The target is the bacterial small ribosomal subunit protein bS18: MQKKRKPRKLPPVKTNDPFVKAGTQPTYKQPEELAPYLSDRGKIMPKSRTGLTAKTQRRLAREVKRARHLALLPFVSGQR

The starting binder is a nanobody, numbered sequentially along its chain: QVQLVESGGGLVQAGGSLRLSCAASGINFLFAPMAWYRQDPGKQRALVARIESAINIEYDDSVKGRFTISRDNAKNTVHLQMNSLKPEDTAVYYCNARRFGSSRDYWGQGTQVTVSS

Structure prediction before any mutation:
Amino acid sequence: MQKKRKPRKLPPVKTNDPFVKAGTQPTYKQPEELAPYLSDRGKIMPKSRTGLTAKTQRRLAREVKRARHLALLPFVSGQR
Amino acid sequence: QVQLVESGGGLVQAGGSLRLSCAASGINFLFAPMAWYRQDPGKQRALVARIESAINIEYDDSVKGRFTISRDNAKNTVHLQMNSLKPEDTAVYYCNARRFGSSRDYWGQGTQVTVSS
């Protein structure tokens, strides 16, 4: 029988997630708000680097893909 | 080429205010993280304030509540409003920019801020 650990209480929302602090979500409609979370090569940085909550990180990934599809993010040198 | 030109430094008495400005050219400003650094004699440049986006702003603890970074996208300009200045705020202040999609930092030539007691 597989033994599961008892879940811990969730920690308080981290104050360093700017979207949570502002009461907003990542959106392709404001691509300049997504850009800080892209690497020099234009890839989405991992959550460990972004400091975003898991919910915000998943939303960010979806909205960046939309922004790229709609050509709303500037082209980066060396990308592709 | 990227150019950053600082202005607004000078001599001010303790408790006073200054507003630093940095005009940027040769860069896609809307997507460029902008920052102010300071350098004390014999030390490395230290972050004072960074603005990566309208909601993503960072301050050094020593200046929180006294300094405000802002950007004017219409004029391609970043500002540092420095209030309640103290003698320990005396330093050369540098504008910093990073071009979107680049690891390279760009720097202005600096502006002297001197706070007399």

All structures and binding effects described here are computed predictions, and none has been measured.

## Variant 1: CDR1 and CDR2

Q: What does F31→P/I55→T/N56→P do? The binder's F31 rests against the target's P31, E32, A35 and P74. Its I55 covers target P18, F19 and A22, while N56 touches P18 and hydrogen-bonds to Y37.

A: Predicted binding is greatly reduced, and no reliable pose emerges. Shrinking two hydrophobic side chains probably costs buried surface, and the prolines may strain the loops.

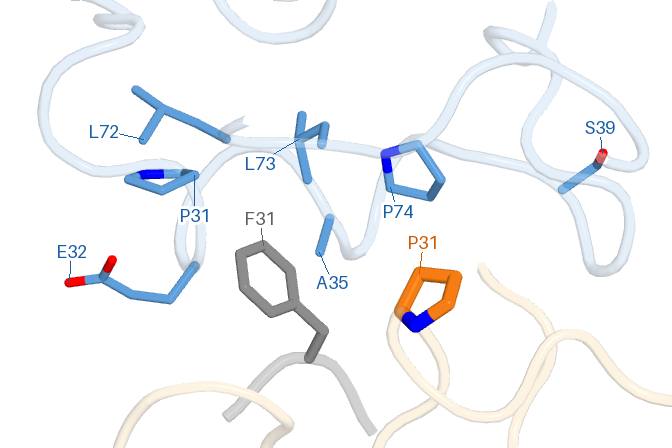
F31→P near target P31, E32, A35 and P74, with the old side chain gray, the new one orange and target residues blue. Throughout, dashed lines are the polar contacts of just the one model drawn; a bond that most other predictions lack is treated as absent in the text.

## Variant 2: positions 30 and 52

Q: How does L30→R/E52→D fare? L30 in CDR1 touches the target's E32, and E52 in CDR2 lies against its P36.

A: It brings a large predicted loss, with the binder's placement uncertain. Aspartate is shorter than glutamate and may hold its charge too near the nonpolar proline ring.

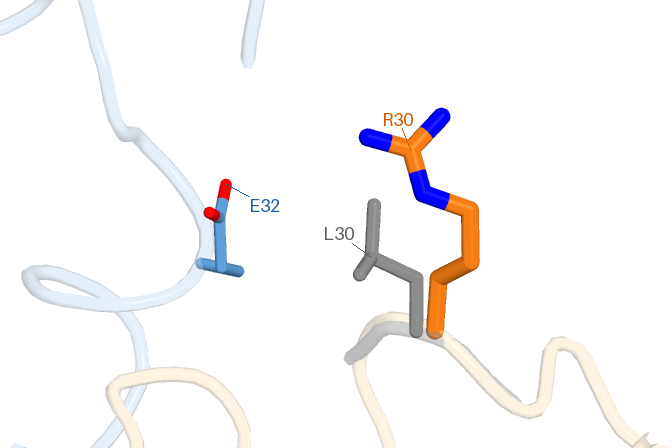
L30→R beside target E32, overlaid on the earlier pose.

## Variant 3: CDR2 and CDR3

Q: What about A54→K/F100→V/S102→Y? A54's backbone hydrogen-bonds to target E33. In CDR3, F100 nestles among target A35, L38, P74 and V76, and S102 grazes D40.

A: This is predicted to diminish binding sharply, leaving no dependable pose. Valine may be too small for that hydrophobic patch, though the other substitutions could contribute.

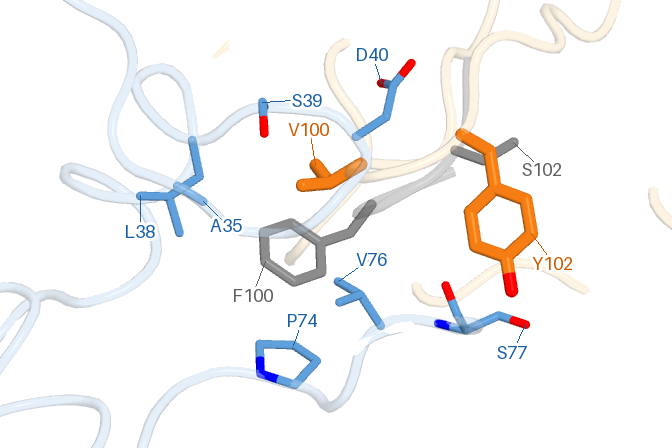
F100→V/S102→Y near target L38, D40, P74 and V76, overlaid on the earlier pose.

## Variant 4: positions 30 and 52

Q: What happens with L30→R/E52→L, again at the residues touching target E32 and P36?

A: Predicted binding is improved, and this becomes the running best. R30 forms a salt bridge with target E32 and touches P31, while L52 lies against P36. Only position 52 differs from variant 2, so leucine is favored over aspartate, probably because it suits the nonpolar ring.

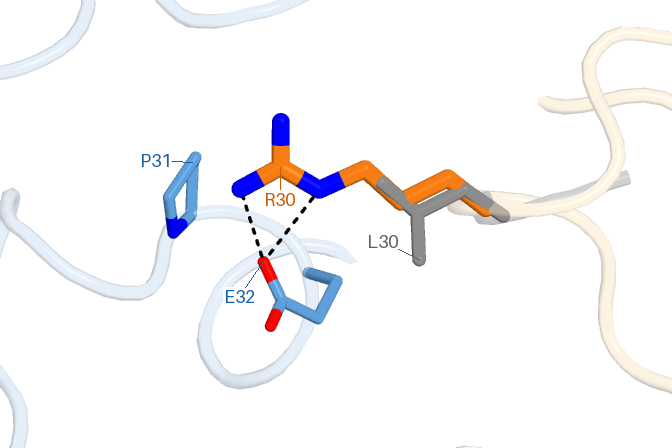
L30→R beside target P31 and E32.

## Variant 5: neighbors in CDR3

Q: What follows from F100→L/G101→A? F100 contacts target A35, L38, P74 and V76, and G101 brushes D40 and V76.

A: The predicted loss is large, and the binder finds no clear placement. Leucine lacks the broad aromatic face, which may matter here, but alanine's effect cannot be separated.

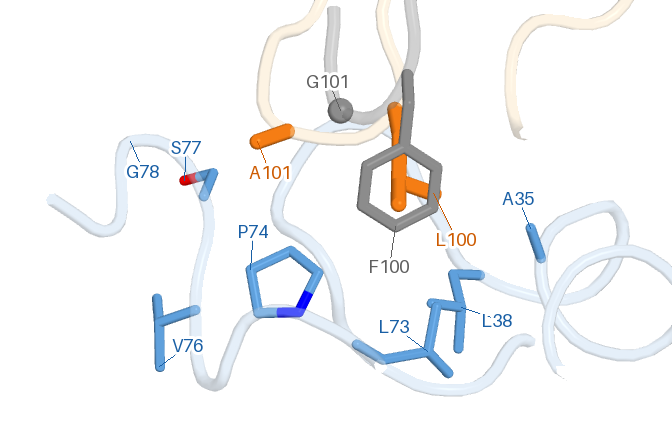
F100→L/G101→A near target A35, L38, P74 and V76.

## Variant 6: positions 54 and 100

Q: How does A54→L/F100→Y compare? A54 bonds to target E33 through its backbone, and F100 occupies the patch around P74.

A: A predicted gain makes this the running best. Y100 keeps target A35, P74 and V76, lets go of L38 and hydrogen-bonds to P74's backbone. L54 retains the E33 bond, I55 adds another through its backbone, and S53 reaches P36, though R30 leaves P31. Either the new hydroxyl or a snugger CDR2 could be responsible.

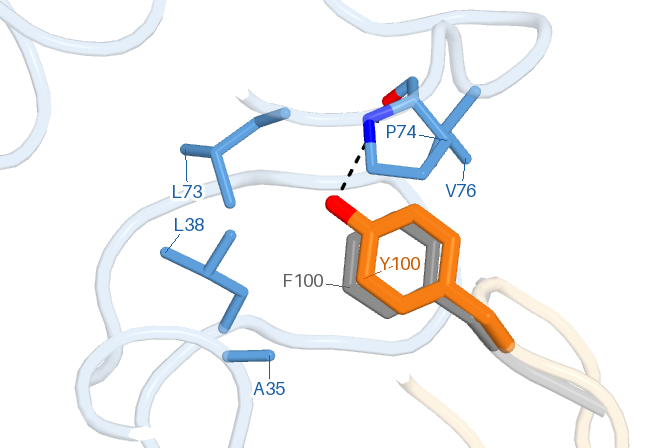
F100→Y near target A35, P74 and V76.

## Variant 7: positions 31 and 54

Q: What does F31→H/L54→V do? F31 now meets target P31, E32 and P74, and L54's backbone bonds to E33.

A: Predicted binding is much reduced, with no trustworthy pose. Histidine may be too polar between two prolines, or valine's branching may disturb CDR2.

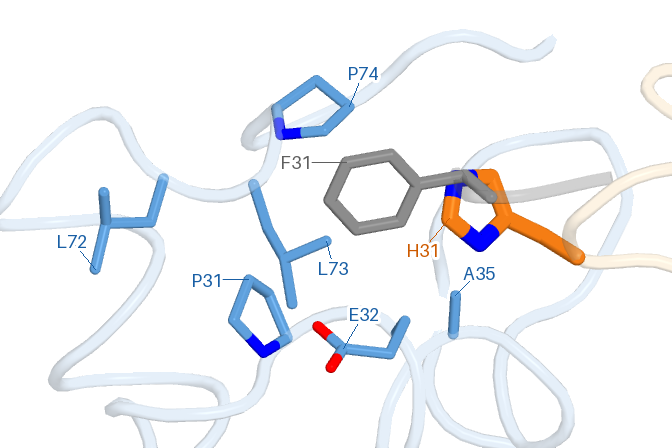
F31→H near target P31, E32 and P74.

## Variant 8: positions 28 and 101

Q: What about N28→D/G101→K? N28 in CDR1 only skims target P74, as G101 does D40 and V76.

A: Predicted binding is essentially unchanged, so neither is kept. D28 makes no lasting contact. K101 hydrogen-bonds to the backbone of target A35 and L38 and lies along L38, S39, D40 and V76. F31 picks up A35, and N56 trades P18 for P36. The contacts don't explain the flat result.

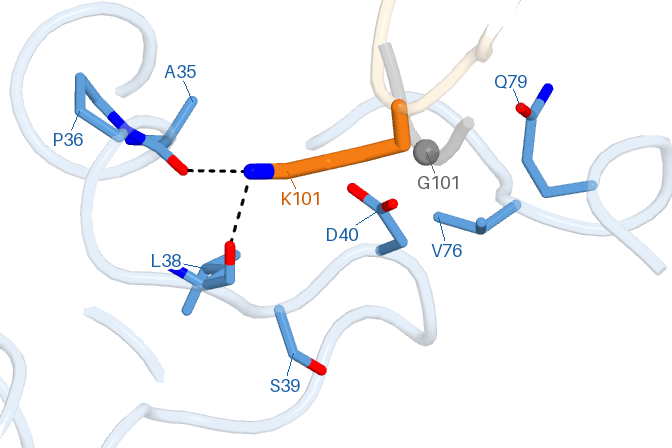
G101→K near target A35, L38, S39, D40 and V76.

## Variant 9: neighbors in CDR1

Q: How does R30→D/F31→I fare? R30 pairs with target E32, and F31 leans on P31, E32 and P74.

A: It is predicted to diminish binding heavily, and the pose is unresolved. Aspartate likely turns attraction to E32 into repulsion, while isoleucine cannot copy a flat ring.

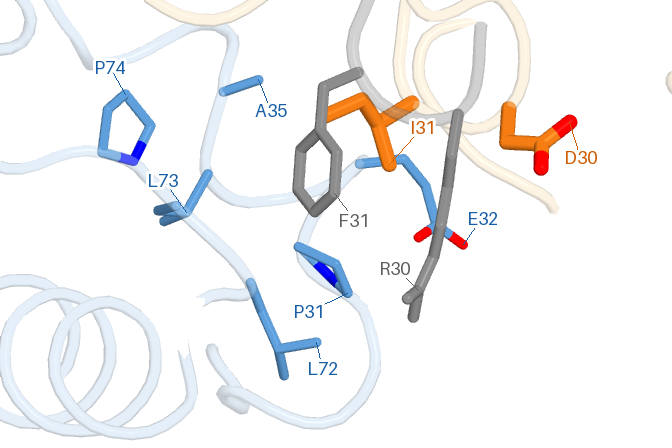
R30→D/F31→I near target P31, E32 and P74.

## Variant 10: positions 56, 101 and 105

Q: What happens with N56→T/G101→K/D105→N? N56 touches target P18 and bonds to Y37, G101 grazes D40 and V76, and D105 in CDR3 has no regular partner.

A: The trio is predicted to boost binding and becomes the running best. T56 keeps the Y37 bond and rests on P36 and Y37. K101 repeats its variant 8 contacts, and N105 stays clear of the target. The binder's R98 gains a salt bridge to D40 and L54 settles against E33, while Y100 loses A35 and V76. A more positive CDR3 may suit D40, but no substitution earns sole credit.

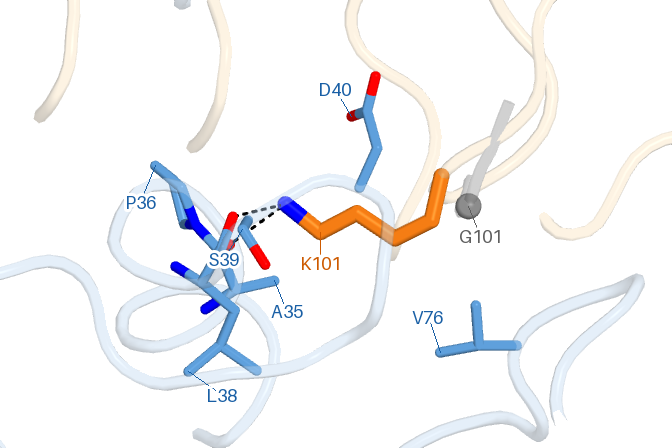
G101→K beside target A35, L38, S39, D40 and V76.

## Variant 11: positions 31 and 101

Q: What follows from F31→V/K101→Y? F31 spans target P31, E32, A35 and P74, and K101 bonds to the backbone of A35 and L38.

A: The result is a steep predicted loss without a credible pose. Valine covers less surface, and tyrosine probably cannot reproduce lysine's flexible reach and charge.

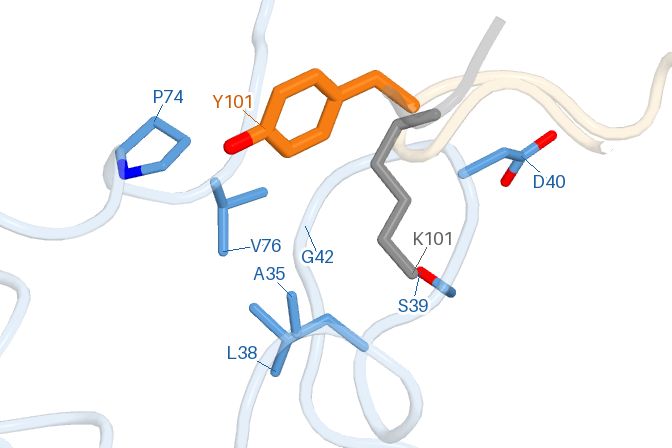
K101→Y near target A35, L38, D40 and V76.

## Variant 12: positions 54 and 100

Q: How does L54→K/Y100→I compare? L54 touches and backbone-bonds to target E33, and Y100 rests on P74.

A: Predicted binding is reduced. K54 keeps only the backbone bond, forming no salt bridge, and I100 touches target P74 and F75. The binder's S53, I55 and R98 lose links to P36, E33 and D40 respectively, suggesting that both loops sit less snugly.

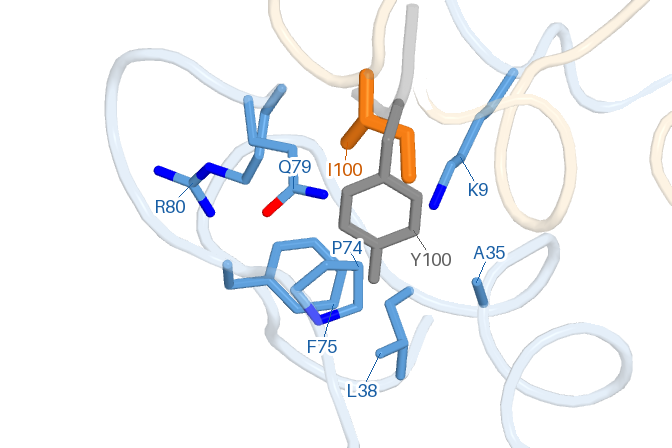
Y100→I near target P74 and F75.

## Variant 13: positions 31 and 98

Q: What does F31→Y/R98→K do? F31 bridges target P31, E32, A35 and P74, while R98 pairs with D40.

A: Predicted binding is strongly reduced. Y31 loses P74, and K98 holds no target contact, perhaps because lysine is shorter than arginine. Y100 regains A35, but K101 leaves V76. Either substitution could be costly.

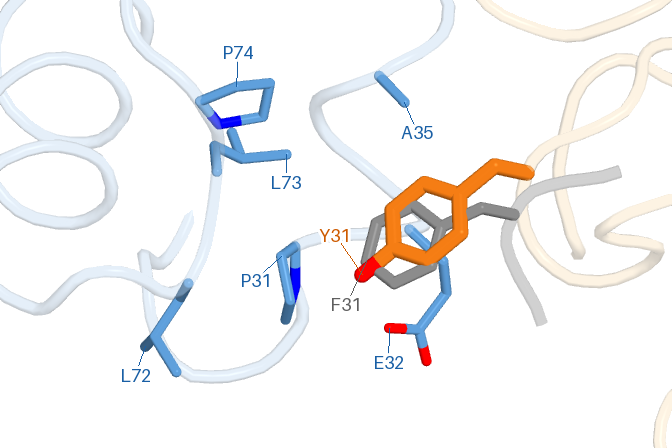
F31→Y near target P31, E32, A35 and P74.

## Variant 14: positions 55, 56 and 98

Q: What about I55→D/T56→P/R98→L? I55 covers target P18, F19 and A22, T56 bonds to Y37, and R98 pairs with D40.

A: A large predicted loss follows, with no convincing placement. Plausibly all three hurt, putting charge on a hydrophobic patch and removing both a hydroxyl and a salt bridge.

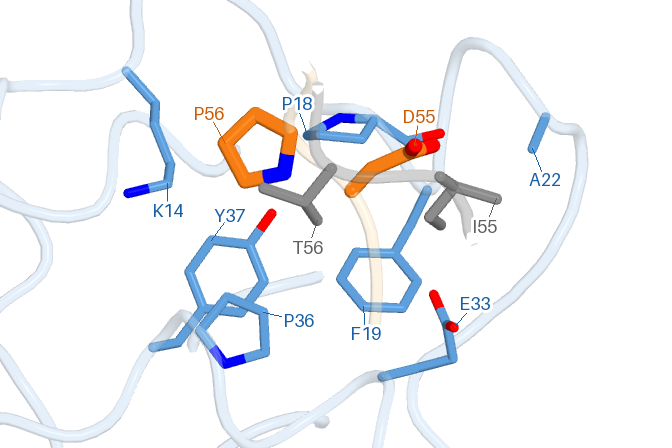
I55→D/T56→P near target P18, F19, A22 and Y37, overlaid on the earlier pose.

## Variant 15: along CDR2

Q: How does L52→P/S53→N/I55→V fare? L52 and S53 touch target P36, S53 and I55 bond to E33, and I55 covers the F19 patch.

A: This is predicted to diminish binding greatly, and the pose becomes uncertain. Proline may reshape the loop, asparagine may crowd E33, and valine offers less hydrophobic surface.

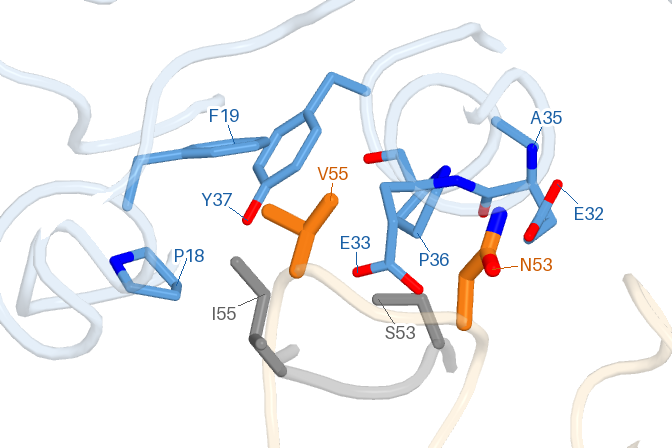
S53→N/I55→V near target P18, F19, E33 and P36, overlaid on the earlier pose.

## Variant 16: positions 98 and 100

Q: What happens with R98→K/Y100→F? R98 forms the salt bridge to target D40, and Y100 sits against P74.

A: The predicted loss is large. F100 touches target A35, P74 and V76, but K98 again misses D40. Alongside variant 13, this suggests that charge alone cannot replace arginine, although neither variant tests that substitution singly.

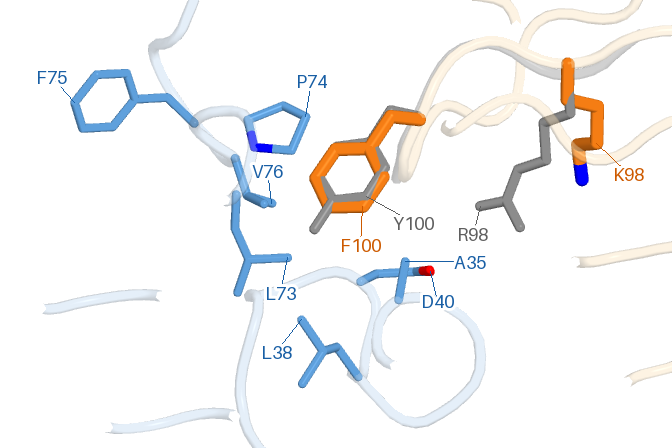
R98→K/Y100→F near target A35, D40, P74 and V76.

## Variant 17: positions 55 and 58

Q: What follows from I55→Y/E58→L? I55 covers target P18, F19 and A22 and bonds to E33, while E58 in CDR2 has no consistent contact.

A: Predicted binding is sharply reduced, and the binder shifts. Y55 moves to target Q30, while L58 meets P18 and K21, and L52 meets F19. R30's packing against E32 and L54's bond to E33 disappear. Tyrosine may be too bulky for isoleucine's site, or L58 may draw the loop away.

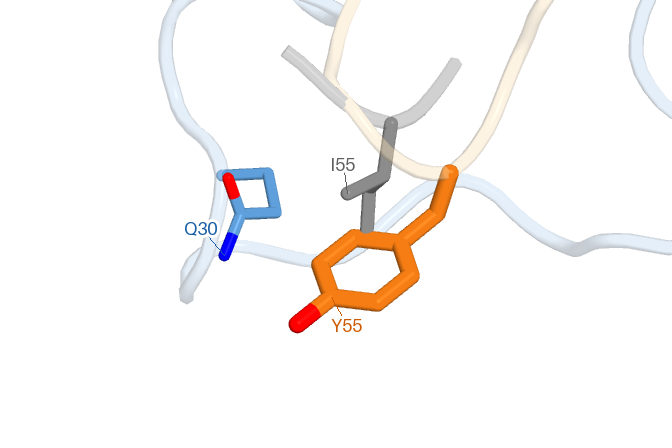
I55→Y beside target Q30, with the old binder overlaid on the new pose.

## Variant 18: positions 54 and 101

Q: How does L54→Y/K101→S compare? L54 lies against target E33, and K101 runs along L38, S39, D40 and V76, bonding to the backbone of A35 and L38.

A: It gives a major predicted loss. S101 touches only V76, apparently too short for lysine's hydrogen bonds. Y54 keeps just its backbone bond to E33, I55 loses its own, and Y100 regains A35.

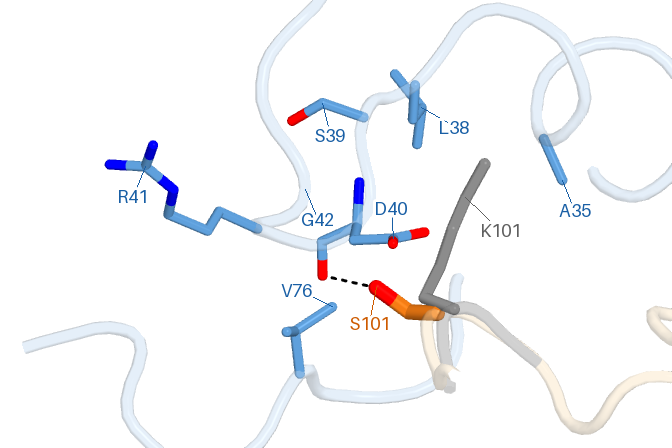
K101→S near target A35, L38, D40 and V76.

## Variant 19: positions 53 and 101

Q: What does S53→K/K101→F do? S53 bonds to target E33 and touches P36, and K101 bonds to the backbone of A35 and L38.

A: Predicted binding is greatly reduced, with no settled pose. Phenylalanine's ring cannot donate those hydrogen bonds, and lysine may overfill serine's space.

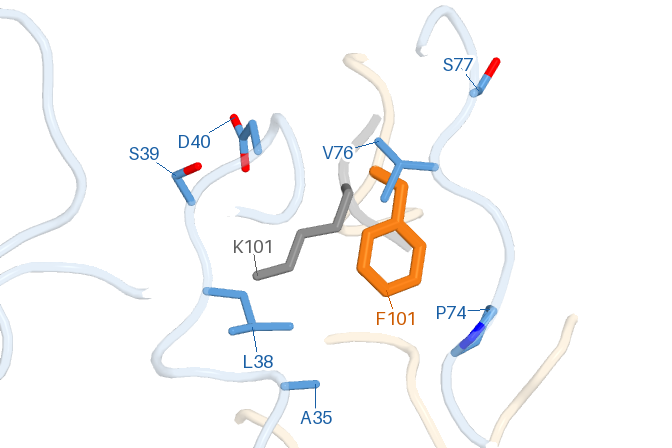
K101→F near target A35, L38, D40 and V76, overlaid on the earlier pose.

## The overall best

Variant 10 is the overall best, with a confidently modelled interface and predicted binding far better than the start's. It carries L30→R/E52→L/A54→L/N56→T/F100→Y/G101→K/D105→N.

Its sequence is: QVQLVESGGGLVQAGGSLRLSCAASGINFRFAPMAWYRQDPGKQRALVARILSLITIEYDDSVKGRFTISRDNAKNTVHLQMNSLKPEDTAVYYCNARRYKSSRNYWGQGTQVTVSS

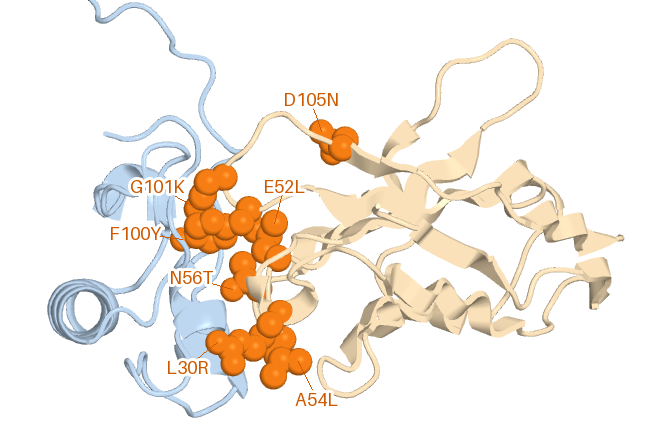
The final complex, with the target pale blue, the binder pale orange and the substituted side chains as orange spheres.

## What this target wants

Since the substitutions came in groups, these preferences are inferences. In CDR1, the predictions favor arginine at 30 for target E32, and phenylalanine at 31 across P31, A35 and P74.

In CDR2, they favor leucine at 52 against target P36, a small serine at 53 and leucine at 54 beside E33, isoleucine at 55 over P18, F19 and A22, and threonine at 56 bonding to Y37.

In CDR3, they favor arginine at 98 for target D40, an aromatic ring at 100 against P74, preferably tyrosine, and lysine at 101 reaching the backbone of A35 and L38.

They disfavor aspartate at 30, 52 or 55, prolines in the contacting loops, and aliphatic side chains at 100. Every variant replacing F31, I55, R98 or K101 carries a large predicted loss, even when the swap looks conservative.